# Mutating a minibinder against nuclear receptor 2C2-associated protein

The target is nuclear receptor 2C2-associated protein from Clupeocephala, possibly a single domain of it, and the binder is a 72-residue minibinder.

Target sequence: MAESLICNSTQSRVSSVLNRDVKQFGKKFMFDSNEETCWNSDQGESQWVLLEFPQHVKVSEVRLQFQGGFSGKSCKLEGSSKDENLRHILNFYPEDNNSLQSFPIPDAPLVQKLKIVFENSTDFFGRIIVYTLDILGEKDL

Starting design: SNVDPNGIVRLKKPAHELTEEELEEELREMGLSEEMIEEIKEYVAKLKRLHPDATIQIEVDPEGRVTILVSR

Modelled complex:
């Protein structure tokens, strides 16, 4: 049964933070279960989030909630084992709205690192704003 | 428009409180091109529809980078 794979031991990095103000706009606001806080990227052609899980996991679903107007219209999911280069998993295409959207991942690939690349931001300047990011799946014990 | 200690220029009022003509004039005073002004007007109209109760602010930094901020 699929469950959230995001926990206190999950490490994360992001491509950028608006004005480098991590206290107001940092990555942690994607994982705090607070619909009023969010990660704000800086401007750019693409933005990304990199997750590293404490163990290998089978990933089955990405859940994303953007701030409408700051969505990635073309997204890529990449993944790998800890000591390997990232490999392509899935292209997906969110709608530009405020809803929590779900994107199933075929074949539940086994990874320890997972990267989401946001492209074609609906913001003219290329900012991406995420209220919630969640990864569902099963731990590989 | 307002200027802060870091040279950030902001609209005198949030964008959603300005008429289209007032928005154009403020953006022009901030040094934006007519092409950029047209793009921003369309984007602000979209943001007003997506966030009807939100404050929309526009900032320009000393390098001329434009940031559009939506807050409740």

Every structure and outcome here comes from computational prediction, with nothing measured in an assay.

The starting design lays helix 2 and strand 4 against target loops. Along the helix, binder M36, E39 and I40 cover target F124 and F125, while binder Y43, K46 and L50 reach target G69, D96 and G68, respectively. Along the strand, binder residues 65 to 70 run from target D42 and Q43, past R127, to F70. Each variant is compared with the parent sequence, the best design so far, and all mutations are in the binder.

## 1. L50N

Binder L50, on helix 2, rests against target G68 and makes a backbone hydrogen bond to target N98. Predicted binding after L50N is much weaker.

The variant cannot be placed reliably on the target. Glycine leaves its backbone exposed, and leucine probably covers that surface better than a polar amide does. L50 stays.

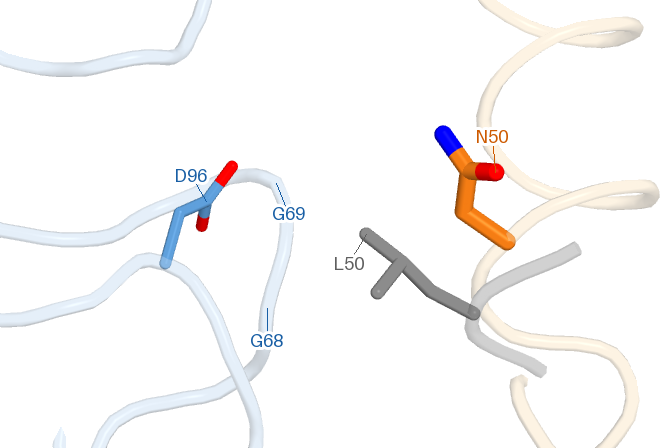
L50N beside target G68, G69 and D96, with the old side chain gray, the new one orange and target residues blue. In every panel, a dashed line is a polar contact in that particular model; the description keeps to bonds found in a majority of the models.

## 2. I68Y

Binder I68, on strand 4, touches target F125 and hydrogen-bonds through its backbone to target R127. Per the model, binding after I68Y moves sharply downward relative to the parent sequence.

No trustworthy arrangement emerges. A large ring with a polar tip may fit poorly in this space, and I68 is kept.

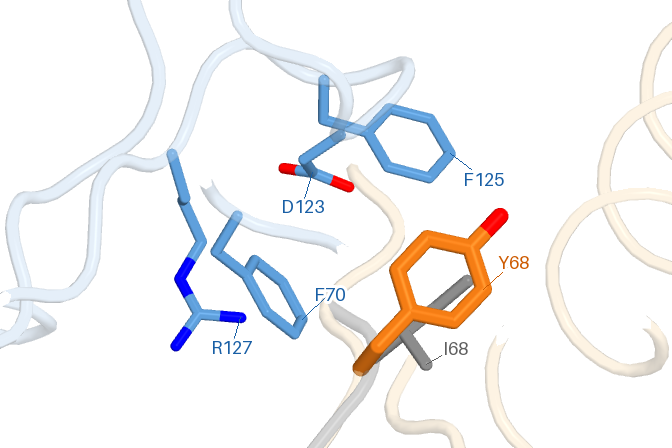
I68Y laid onto the parent's pose, with target F70, D123, F125 and R127.

## 3. R65N

Binder R65, on strand 4, forms a salt bridge with target D42. The thing to know about R65N is that it weakens the predicted interaction.

The new contacts are uncertain. Asparagine is short and neutral, so losing the charge pair is the likely cost. The parent sequence stands.

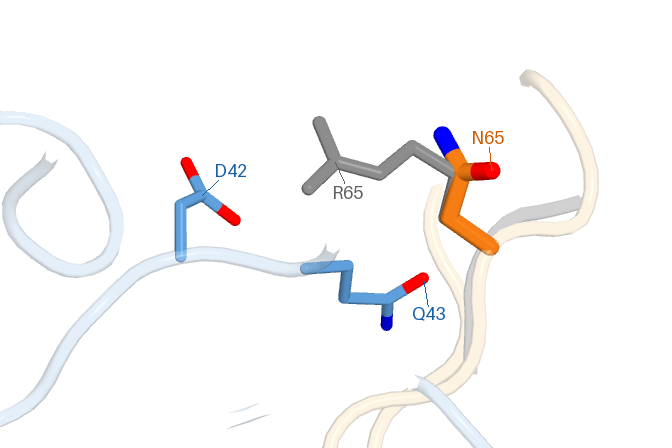
R65N superimposed on the parent's pose, near target D42 and Q43.

## 4. R65K

Lysine now replaces the binder arginine that pairs with target D42. With R65K, binding is expected to increase relative to the parent sequence.

Binder K65 keeps the salt bridge, adds a hydrogen bond to target N19 and lies against target Q43. Elsewhere, binder M36 leaves target F124. Lysine's compact charged tip may fit this polar corner better than arginine's broad one. R65K is carried forward.

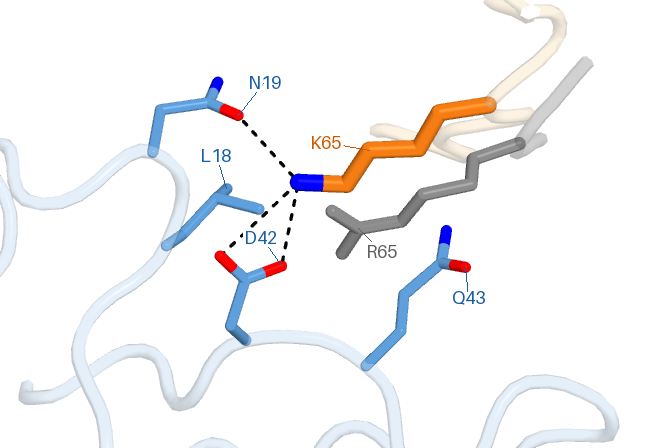
R65K with target L18, N19, D42 and Q43.

## 5. V70N

Binder V70, on strand 4, sits against the ring of target F70. V70N probably leaves the binder holding the target far less tightly, according to the model.

The binder's placement becomes uncertain. Asparagine may disturb the strand or its nonpolar surroundings, both of which suit valine. V70 remains.

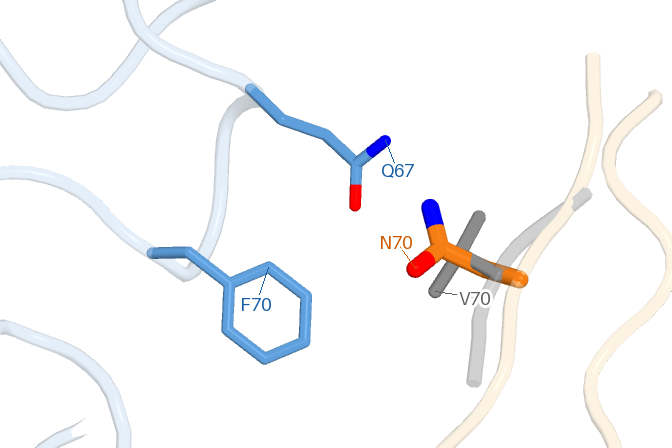
V70N laid onto the parent's pose, beside target Q67 and F70.

## 6. I68L

Binder I68, which contacts target F125 and R127, becomes its isomer leucine. Computed binding after I68L is about the same.

Binder L68 keeps both the packing and the backbone hydrogen bond, suggesting that either branching pattern serves at this size. The mutation is not adopted.

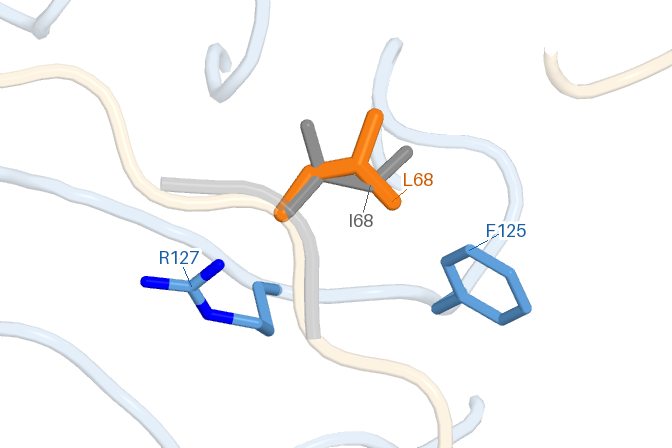
I68L with target F125 and R127.

## 7. V66M

Binder V66, on strand 4, touches target F125 and makes a backbone hydrogen bond to target Q43. Per the model, binding after V66M moves neither up nor down appreciably.

Binder M66 preserves both contacts, although binder M36 loses target F125 and binder Y43 loses target F70. A flexible nonpolar chain seems tolerated here without benefit. The parent keeps V66.

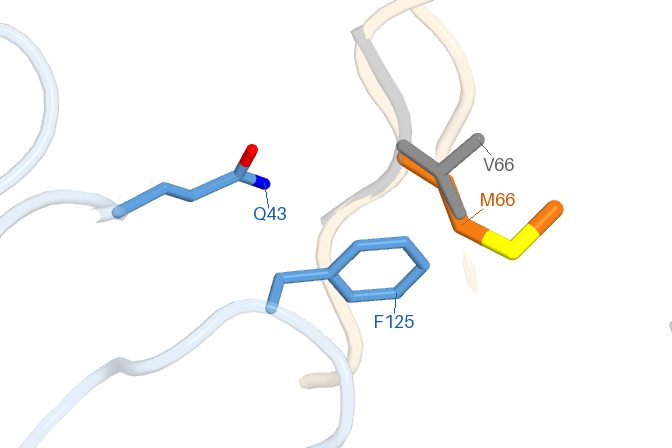
V66M with target Q43 and F125.

## 8. L47F/L50Y/L69F

On helix 2, binder L47 grazes target G68, G69 and F70, and binder L50 covers target G68. On strand 4, binder L69 only brushes target L18 and R127. Together, L47F/L50Y/L69F greatly weakens the predicted interaction.

There is no dependable complex to inspect. The new rings may crowd the interface, but no single one can be blamed, and none is kept.

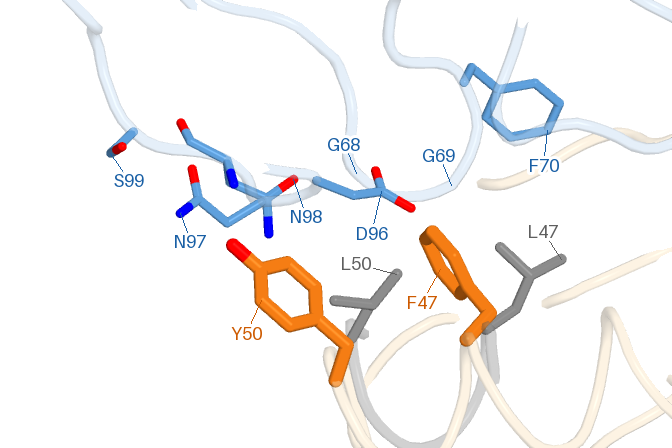
L50Y and L47F laid onto the parent's pose, with target G68, G69, F70, D96, N97, N98 and S99.

## 9. E39M/K65Q/I68E

Binder E39, on helix 2, leans on target F124. Binder K65 engages target N19, D42 and Q43, and binder I68 meets target F125 and R127. With E39M/K65Q/I68E, binding is expected to decrease.

Binder M39 still touches target F124, but binder Q65 retains only target Q43. Binder E68 keeps the old contacts and gains a salt bridge to target R127, yet sits near the like charge of target D123. Binder H51 and V70 lose their packing on target G68 and F70. The lost lysine contacts and the repulsion may outweigh the new bridge, though the effects cannot be separated. The parent is unchanged.

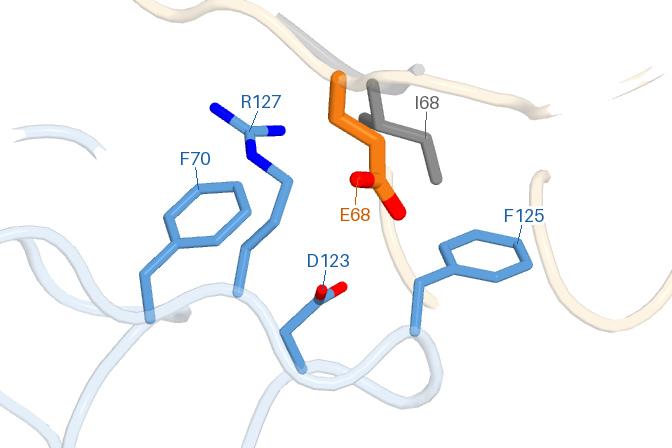
I68E with target F70, D123, F125 and R127.

## 10. K65E

This mutation reverses the charge of binder K65, the partner of target D42. By prediction, K65E probably leaves the binder attached much less tightly.

The model settles on no reliable pose. Glutamate would turn attraction to the aspartate into repulsion, a plausible cause. K65 stays.

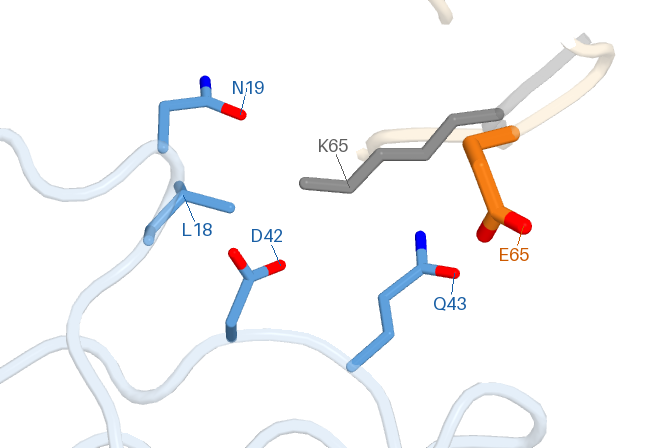
K65E superimposed on the parent's pose, with target L18, N19, D42 and Q43.

## 11. E39Q/Y43F/L50A

Binder Y43, on helix 2, lies against target G69, F70 and D123, hydrogen-bonding to the glycine backbone and the aspartate. Binder E39 and L50 touch target F124 and G68, respectively. Modelled binding after E39Q/Y43F/L50A is much weaker.

Its contacts cannot be assigned with confidence. Removing the tyrosine hydroxyl and shortening the leucine could both contribute, but neither is isolated. The variant is set aside.

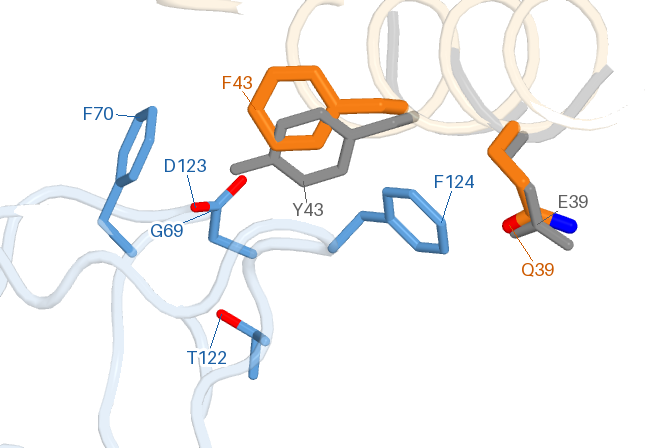
Y43F and E39Q laid onto the parent's pose, with target G69, F70, T122, D123 and F124.

## 12. E39D/L50F/L69F

Binder E39 rests on target F124 and binder L50 on target G68, while binder L69 hardly reaches the target. Per the model, binding after E39D/L50F/L69F moves steeply downward.

The docking is unresolved. Like variant 8, this one combines a ring at binder position 50 with L69F, so either could be responsible, as could E39D. The parent sequence stands.

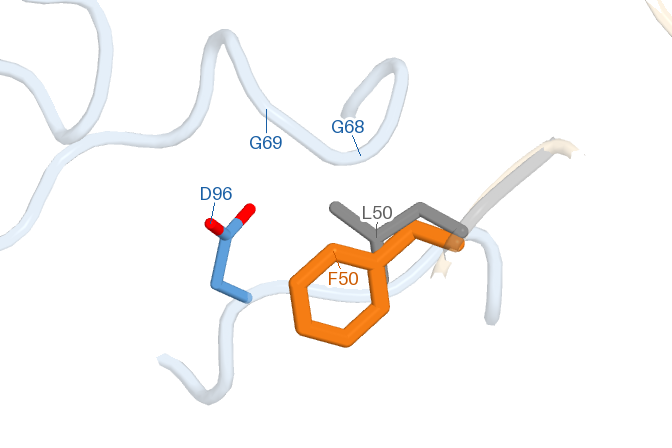
L50F laid onto the parent's pose, near target G68, G69 and D96.

## 13. I40M/L47Q/I68M

Binder I40, on helix 2, and binder I68 both touch target F125, while binder L47 skims the target loop from G68 to F70. The I40M/L47Q/I68M combination weakens the computed interaction.

Binder M40 stays on target F125. Binder M68 shifts its packing to target F70 and keeps its backbone bond. Binder Q47 also touches target F70, and hydrogen-bonds to target Q67 and the G68 backbone. However, binder H51 loses its bond to that backbone, and binder Y43 loses packing on target G69 and F70. The new contacts may come at the expense of better ones. None of these mutations is retained.

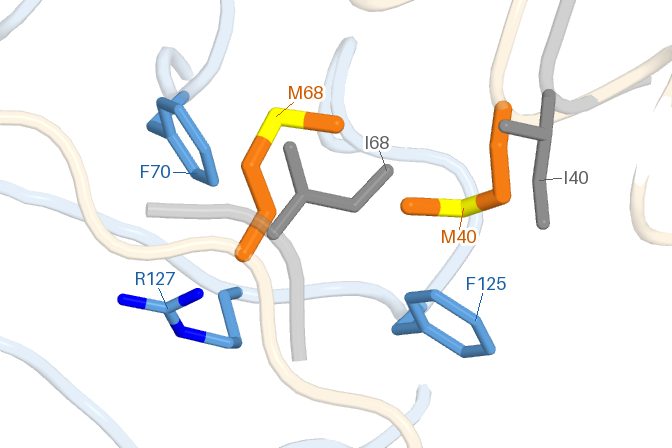
I68M and I40M with target F70, F125 and R127.

## 14. I68F

Phenylalanine replaces binder I68, next to target F125 and R127. For the I68F variant, binding is expected to decrease relative to the parent sequence.

Binder F68 keeps those contacts and reaches target F70, which binder V70 no longer touches. Binder M36 and H51 gain packing on target F124 and Q67. The contacts alone do not explain the decline, though this result and I68Y suggest that rings fit poorly here. I68 is kept.

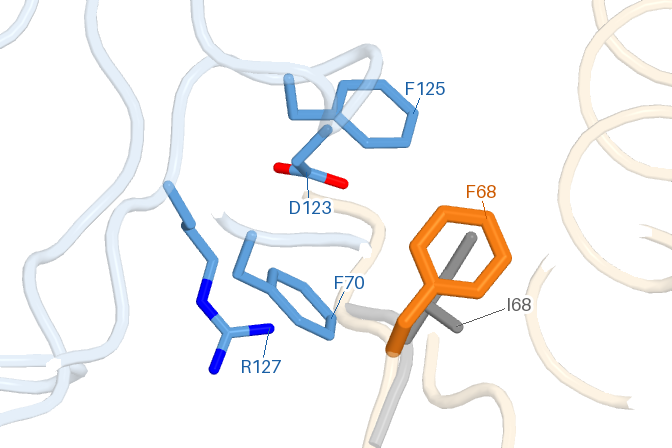
I68F with target F70, D123, F125 and R127.

## 15. K65L/V66Q/V70I

Along strand 4, binder K65 pairs with target D42, binder V66 meets target Q43 and F125, and binder V70 touches target F70. In the model, K65L/V66Q/V70I probably leaves the binder far less tightly bound.

No credible pose results. Losing the positive charge is a plausible cause, but the two valine replacements may contribute. The parent is unchanged.

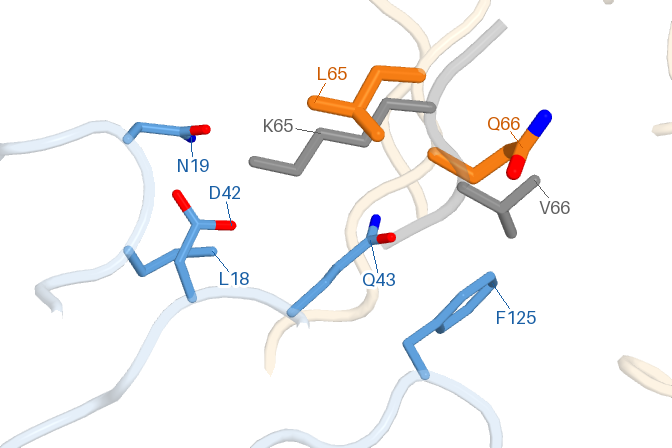
K65L and V66Q with target L18, N19, D42, Q43 and F125.

## 16. Y43K

Binder Y43 hydrogen-bonds to target D123 and the target G69 backbone, packing against both residues and target F70. Predicted binding after Y43K is much stronger.

Binder K43 keeps the bond to target G69, lies along target F70 and D123, and forms a salt bridge with that aspartate. Binder M36 and L47 gain packing on target F124 and F70, while binder I68 and V70 lose theirs on target F125 and F70. The gain likely comes from an ammonium group that serves both a carboxylate and a backbone carbonyl. Y43K joins R65K in the parent sequence.

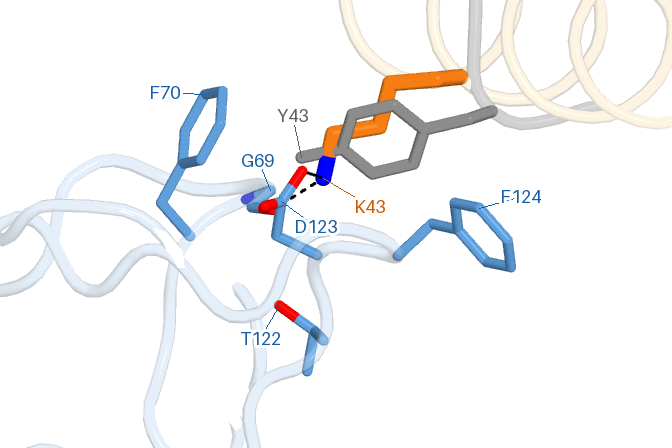
Y43K with target G69, F70, T122, D123 and F124.

## 17. K65V

In the new parent, binder K65 still contacts target N19, D42 and Q43. Per the model, binding after K65V moves far downward.

Binder V65 merely grazes target Q43, with no salt bridge or hydrogen bond, although binder K43 gains packing on target G69. Valine suits strands but apparently lacks the reach and charge needed here. K65 stays.

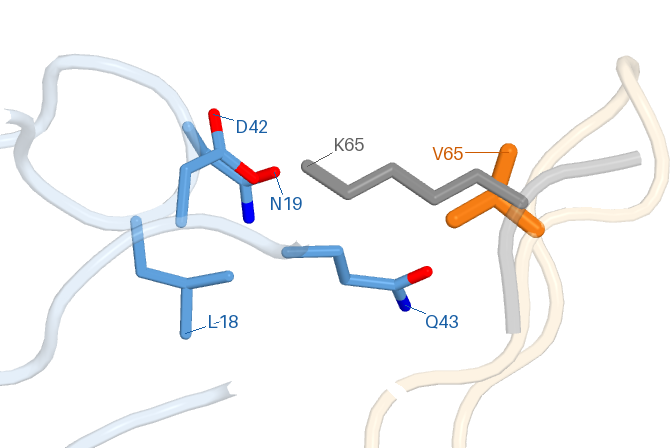
K65V with target L18, N19, D42 and Q43.

## 18. N2Y/V9S/E39K

Binder N2 and V9, on strands 1 and 2, make no consistent target contact, while binder E39 lies against target F124. Taken together, N2Y/V9S/E39K strengthens the predicted interaction.

Binder Y2 and S9 likewise make no lasting contact. Binder K39 stays on target F124, which binder M36 loses. A positive charge may suit the loop carrying target D123, but no new contact explains the gain and no mutation is isolated. All three are carried forward.

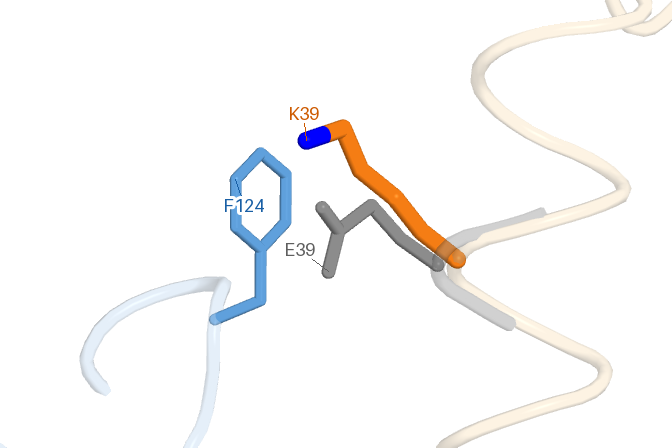
E39K with target F124.

## The final design

The best design is N2Y/V9S/E39K/Y43K/R65K. It is predicted to bind far better than the start, and its interface is modelled with confidence.

Final sequence: SYVDPNGISRLKKPAHELTEEELEEELREMGLSEEMIEKIKEKVAKLKRLHPDATIQIEVDPEGKVTILVSR

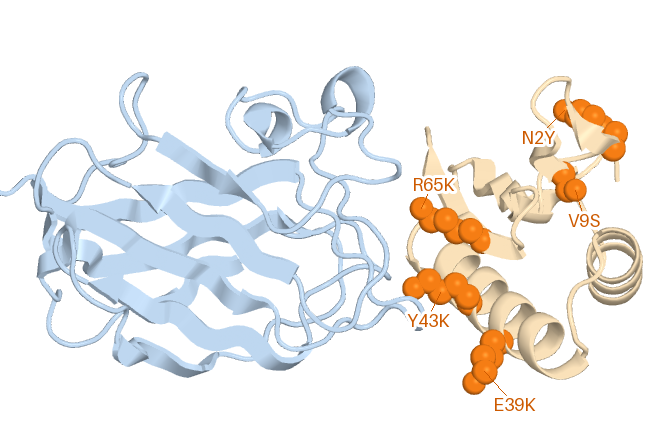
The final complex, with the target pale blue, the binder pale orange and side chains that differ from the start as orange spheres.

## What this target wants from a binder

The predictions favor lysines at binder positions 43 and 65, each pairing with a target aspartate (D123 and D42) and hydrogen-bonding to a neighbour (the target G69 backbone and N19). Binder K46 also pairs with target D96, though it is never varied.

Around these charges, the predictions favor moderately sized aliphatic side chains in the binder: leucine at 50 over target G68, valine or methionine at 66 against target F125, and isoleucine or leucine at 68. The backbones of binder residues 66 and 68 tie the strand to target Q43 and R127. Valine is preferred to asparagine at binder position 70, even though its packing on the target is absent from the final design. Lysine at binder position 39 is supported only in combination.

The changes to avoid, by these predictions, are neutral or acidic residues at binder position 65, aromatic rings at 68, and asparagine at 50 or 70. Rings or alanine at 50 are also suspect, but appear only alongside other mutations.